Substitutions in an antibody Fv modelled against ribosomal protein uS9

Target, small ribosomal subunit protein uS9 from Elusimicrobiota: MGKNEAVRATGRRKNAIAQVRVLPKGEGKITVNAKPVEIYFNGLPHQVRDVRSPLEVIESAKGNDYVVKVIGGGISGQAGAARHAIARALVKVDEKNKKALKAAGFLTRDPRMVERKKSGQPKARKRFQYSKR

Starting Fv: VH: EVQLQESGPSLVKPSQTLSLTCSVTGDSVTSRSWSWIRKFPGNKLEYMGYITSGGTTEYHPSLKSRISITRDTSKNQHYLQLSSVTTEDTATYYCANFHGEYWGEGTLVTVSA VL: DIVLTQSPATLSVTPGDSVSLSCRASQSVEKLLHWYQQKSHESPRLLIKYASQSVSGIPSRFSGSGSGTDFTLSINSVETEDFGMYFCQQLDLDSPTFGGGTKLEIK

Here is the predicted structure of the unmutated complex.
């Protein structure tokens, strides 16, 4: 596979920047700064889930591997930037992915503009996920 | 408030290794990503490379064989090493955070026999 | 490497003039571009983040625009303290680069 054939995209969250390269014919593996995503985020499940979430919206995305570089911001911001980059890359892979990724809120830098349905459900679900202590 | 200060020799001989220290106060060296940048005579800036908050580095391709950026979290410092210097490496060297919000004062390094 | 071409190389103006400085990238950097000012014997100062985002403590006469490959720094009503070098920087994480600079000088 030629190096110019890889799909590339960027993502941002505040001061965090992410760049992704999509490697076709993969197994859904994600590396961040040369580490498996689970290792990079020190096993923190919230950040890992955020980065992986575009793959849960787009099942065909699990057929690729993702090489992500991140810089700036804190860990939460970097996870958001990485999610944003992967989502934008998936749109470049197939424009048909745009509708689902947009509906999930993954194509914006600031996800605060949540759909009416998600404002009720996401708050309860996200609060349960992030505050399970 | 974040403050950065470069330190190291002002004169280095050709073929030697240039070693500079950036001391960080007002923040942890692991809480941000840090850059080394140099300014040549003639007002040209070159981005040399960065070290991320997690310790991953990236270097300008033209310097990749000669450059090393490291850090010491206990001293709250990060470092530049540039080996095999020539007179073309004469420049003012700056440390900064990645987004360029904070810069050191810069230190002039002259490479001369 | 992404090459940033700044033009003009030198711009001579009278205080009170409004000016625009150009930065063009050899390939798209989207909005990942910062602008800096550097006066003689000083460190660079960040003026604009992400092509157009204001920076705390920077006078409002400085503004940025553009996306992709064409970017502009605008200075509305140049003041005497504004003379010096201006650089753009693109933030590709593989190899960030600076433009060659524009010197803003008094006419």

The site lay mainly on the target's β-strands, where basic Arg8, Arg12 and Lys69 accompanied Thr10, Gln19 and hydrophobic Ile17 and Ile71; nearby loops and the helical Arg88 completed it. The heavy chain chiefly covered Ile71, and the light chain most of the rest. However plausible, all structures and binding effects described here were computed, not measured. Numbering is sequential along each chain. Each mutant was built on and compared with the template, the best design up to that point.

Mutant 1. Heavy Thr56→Leu + light Lys31→Asp was computed to be favorable and became the template. In CDR-L1, Lys31 had only grazed the like-charged target Arg12, whereas Asp31 formed a salt bridge with it. In CDR-H2, Leu56 lay against target Asn33, as threonine had. The charge reversal was the likelier cause, although it was not tested alone.

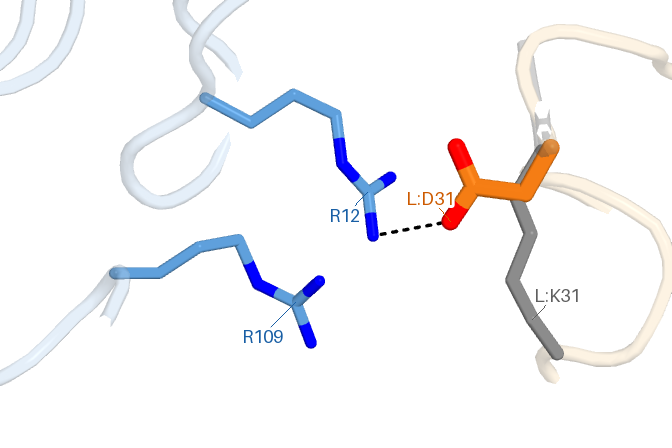
Light Lys31→Asp near target Arg12 and Arg109, with the old side chain gray, the new one orange and target residues blue. Each close-up shows one of several predicted models, with close polar atoms joined by dashes; a bond that most other predictions lack is treated as absent in the text.

Mutant 2. Light Tyr50→Val was computed to be neutral, and the template stood. The CDR-L2 tyrosine had rested against target Arg12 and Ile17; the smaller valine reached only Arg12. The ring's contact with Ile17 thus appeared dispensable.

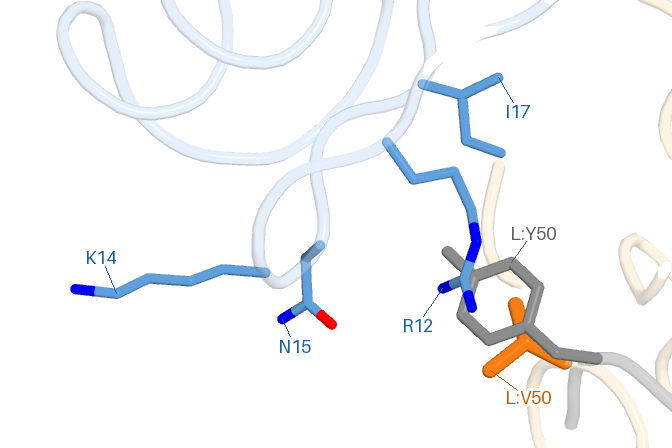
Light Tyr50→Val with target Arg12, Lys14, Asn15 and Ile17.

Mutant 3. For light Leu91→His + Asp92→Ser, the computed effect was strongly unfavorable. In the template's CDR-L3, Leu91 had made no persistent target contact, while Asp92 had hydrogen-bonded to target Gln19. The mutant could not be placed reliably on the target, so loss of that bond remained only a possible explanation.

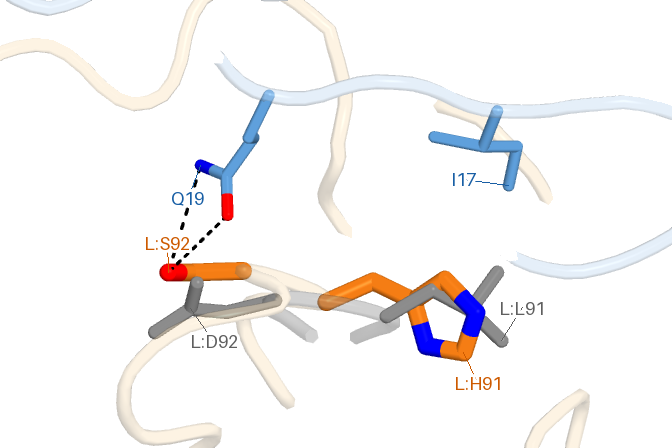
Light Leu91→His + Asp92→Ser with target Ile17 and Gln19.

Mutant 4. Light Lys49→Tyr + Asp94→Gly was computed to be unfavorable. Framework Lys49 had hydrogen-bonded to target Asn15, but tyrosine found no lasting partner. In CDR-L3, Asp94 had formed salt bridges with target Arg8 and Lys69, whereas glycine merely brushed Gln19 and Lys69. Removing an acid from this basic patch was probably costly, though either substitution could have contributed.

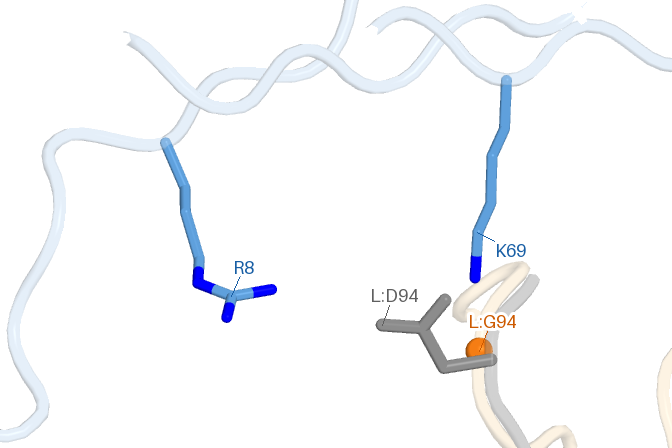
Light Asp94→Gly with target Arg8 and Lys69.

Mutant 5. Light Lys49→Arg left computed binding essentially unchanged and was not retained. Arginine preserved both the positive charge and the hydrogen bond to target Asn15, suggesting that either long donor served equally well.

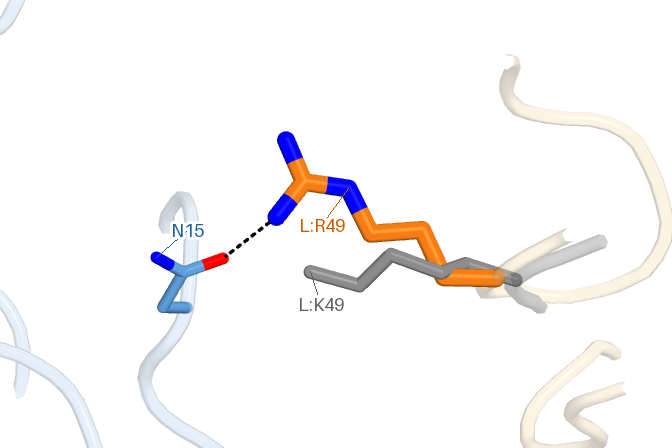
Light Lys49→Arg beside target Asn15.

Mutant 6. Heavy Glu101→Gly + light Asp92→Leu was computed to be highly unfavorable. The marginal contact of CDR-H3 Glu101 with target Asn15 disappeared, as did the bond from light Lys49 to Asn15. Leu92, whose side chain cannot hydrogen-bond, only skimmed target Thr10 and Gln19. As in mutant 3, a large predicted penalty accompanied loss of Asp92, implicating it without isolating it.

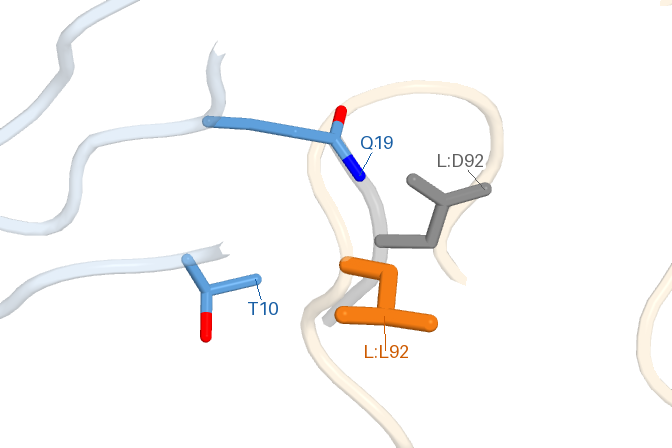
Light Asp92→Leu with target Thr10 and Gln19.

Mutant 7. The single substitution heavy Ser33→Asp was computed to be favorable and was carried into the template. This CDR-H1 residue kept its contact with target Ile71 and gained a hydrogen bond to the backbone of Gly72. The longer carboxylate side chain presumably reached a backbone amide that serine could not.

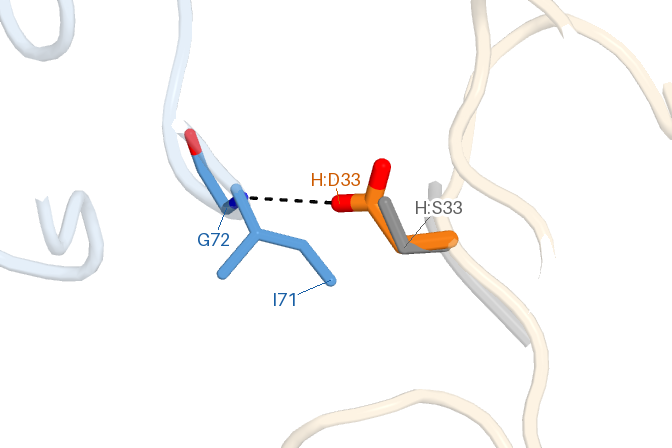
Heavy Ser33→Asp with target Ile71 and Gly72.

Mutant 8. Computation found heavy Asp33→Met + Leu56→Trp markedly unfavorable. Asp33 had engaged target Ile71 and Gly72, and Leu56 target Asn33, but no reliable binding arrangement emerged for the mutant. Methionine could not reproduce the carboxylate's hydrogen bond, and tryptophan may have been too bulky; the two effects could not be separated.

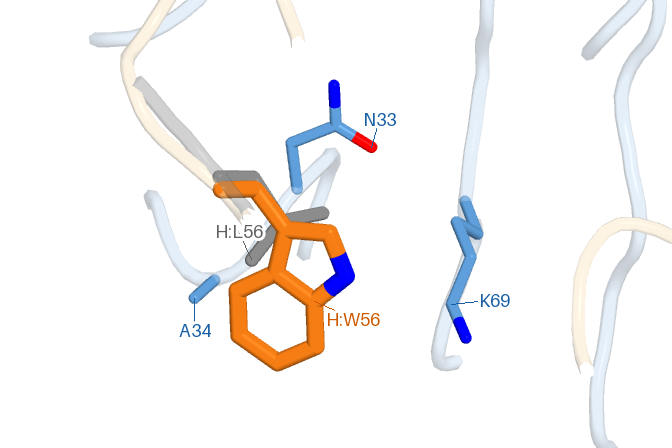
Heavy Leu56→Trp, overlaid on the template's pose, with target Asn33, Ala34 and Lys69.

Mutant 9. Heavy Phe98→Met was neutral by computation and was set aside. Methionine took over the CDR-H3 ring's contact with target Ile71, suggesting that a flexible hydrophobic side chain sufficed. Heavy Tyr50 and Thr52 lost their contacts with Ile71, and heavy His99 its packing against target Asn15, without evident cost.

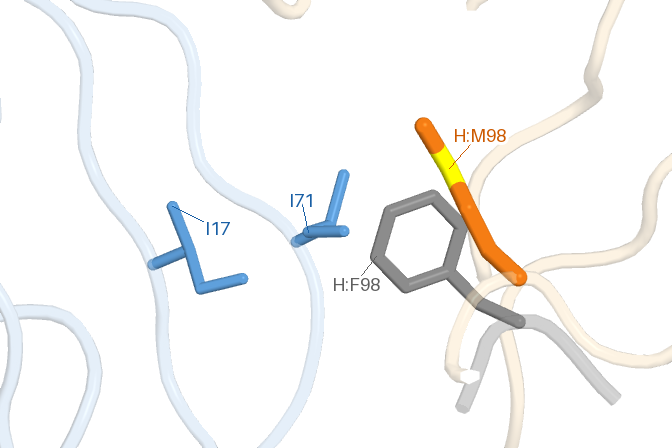
Heavy Phe98→Met with target Ile17 and Ile71.

Mutant 10. Light Glu30→Tyr + Leu93→Phe was computed to be very unfavorable. Tyr30 leaned on target Arg88, giving up glutamate's salt bridge to it and hydrogen bond to Thr10. Leu93 had nestled among target Ile17, Gln19, Lys69, Val70 and Ile71; phenylalanine kept only the backbone hydrogen bond to Gln19, perhaps because its ring did not fit. Light Asp92 also shifted its bond from Gln19 to Thr10, and light Tyr50 left Ile17.

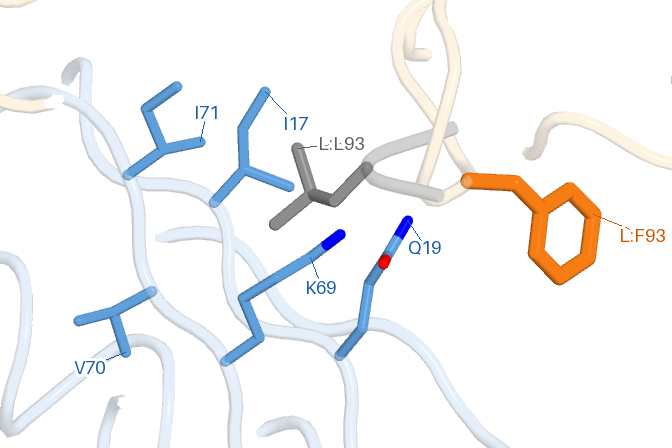
Light Leu93→Phe with target Ile17, Gln19, Lys69, Val70 and Ile71.

Mutant 11. An unfavorable effect was computed for heavy Phe98→Tyr + light Tyr50→Asp. Tyr98 stayed against target Ile71. Asp50 gained a salt bridge to target Arg12 but lost tyrosine's packing on Arg12 and Ile17 and its bonds to the Lys14 and Asn15 backbone. The contacts of heavy His99 with Asn15 and light Glu30 with target Thr10 also diminished. Since valine had been tolerated at light position 50, the added charge or the heavy-chain hydroxyl seemed likelier causes than loss of the ring.

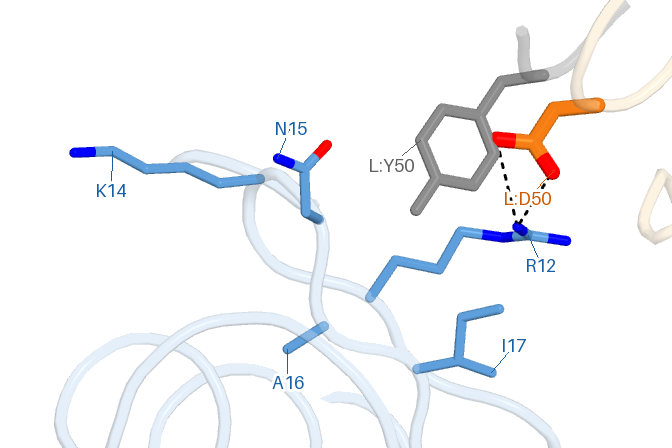
Light Tyr50→Asp with target Arg12, Lys14, Asn15, Ala16 and Ile17.

Mutant 12. Heavy Tyr50→His + Phe98→Tyr was likewise computed to be unfavorable. Both positions, in CDR-H2 and CDR-H3, still touched target Ile71, and light Glu30 again lost its bond to target Thr10. These contacts explained little. More polar rings may have suited the isoleucine poorly, but Tyr98, shared with mutant 11, was never tested alone.

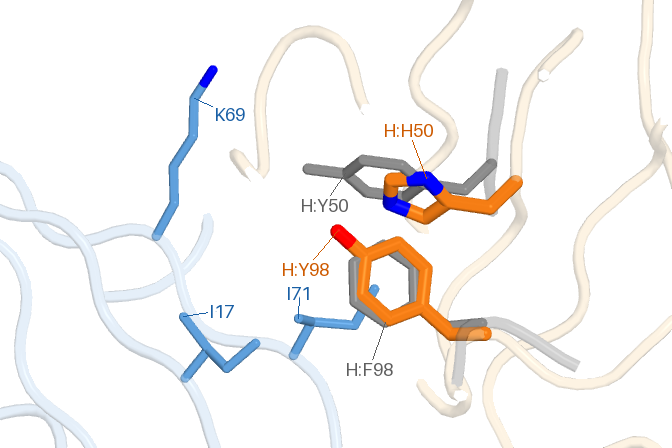
Heavy Tyr50→His + Phe98→Tyr with target Ile17, Lys69 and Ile71.

Mutant 13. Heavy Leu56→Asn made no appreciable computed difference, so leucine stayed. Asparagine still lay against target Asn33 and added a hydrogen bond to its backbone, while light Tyr50 lost its bond to the target Lys14 backbone. The position apparently accepted polar and nonpolar side chains alike.

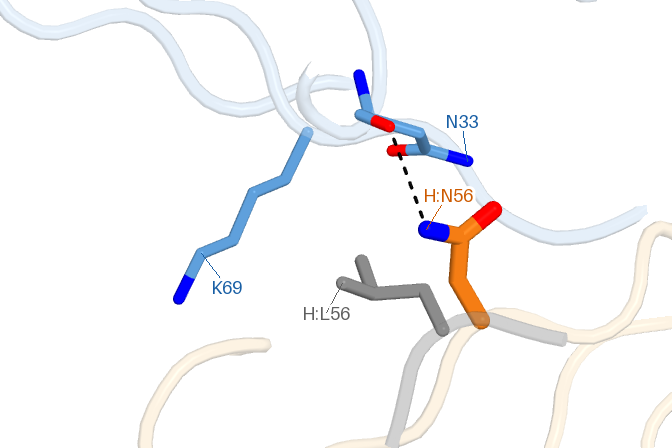
Heavy Leu56→Asn with target Asn33 and Lys69.

Mutant 14. Heavy Leu56→Phe + light Leu91→Phe was computed to be favorable and was adopted. Phe56 extended its contact from target Asn33 to Ala34 and Lys69, while Phe91 lay against target Ile17, as leucine had in this template. Heavy His99 lost its contacts with target Asn15 and Ile17. Broader aromatic packing may have outweighed that loss, but neither phenylalanine could be credited separately.

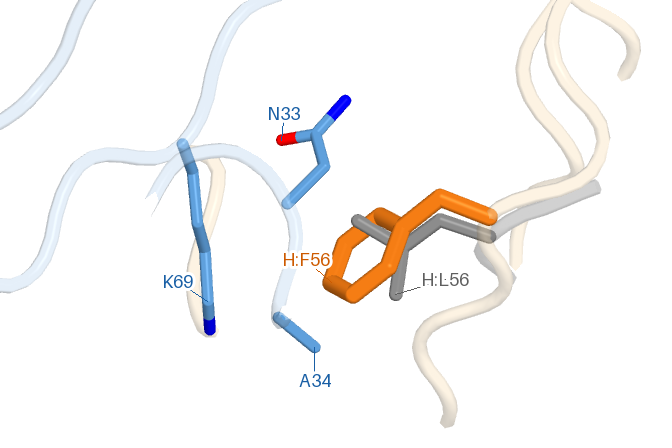
Heavy Leu56→Phe with target Asn33, Ala34 and Lys69.

Mutant 14 was the best design overall, with a confidently modelled interface and much better predicted binding than the starting Fv. It carried heavy Ser33→Asp + Thr56→Phe and light Lys31→Asp + Leu91→Phe.

Final Fv: VH: EVQLQESGPSLVKPSQTLSLTCSVTGDSVTSRDWSWIRKFPGNKLEYMGYITSGGFTEYHPSLKSRISITRDTSKNQHYLQLSSVTTEDTATYYCANFHGEYWGEGTLVTVSA VL: DIVLTQSPATLSVTPGDSVSLSCRASQSVEDLLHWYQQKSHESPRLLIKYASQSVSGIPSRFSGSGSGTDFTLSINSVETEDFGMYFCQQFDLDSPTFGGGTKLEIK

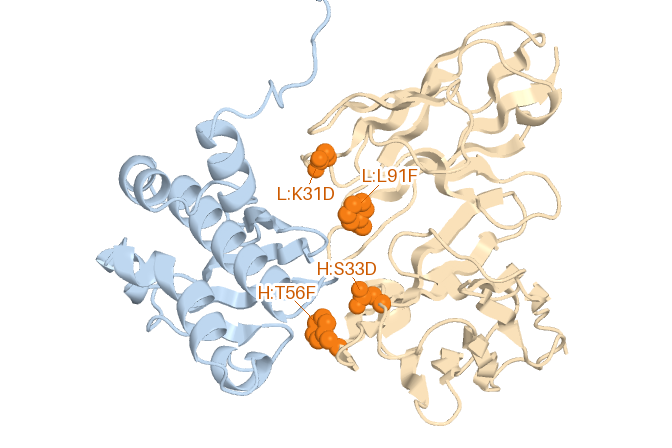
The final complex, with the target pale blue, the Fv pale orange and side chains differing from the start as orange spheres.

Overall, the predictions favored well-placed acids around a hydrophobic center. On the light chain, Glu30 paired with target Arg88, Asp31 with Arg12, Asp92 with Arg8 and Gln19, and Asp94 with Arg8, Arg21 and Lys69. On the heavy chain, Glu58 also met Lys69, and Asp33, the only gain traced to one substitution, bonded to the Gly72 backbone. Target Ile71 and Ile17 suited nonpolar partners: leucine at light 93, phenylalanine or methionine at heavy 98, and phenylalanine at light 91, with heavy Phe56 covering the adjacent Asn33 loop. On evidence from paired substitutions, the predictions argued against removing those acids that were tested, enlarging light Leu93, placing more polar rings against Ile71, or adding an acid at light 50.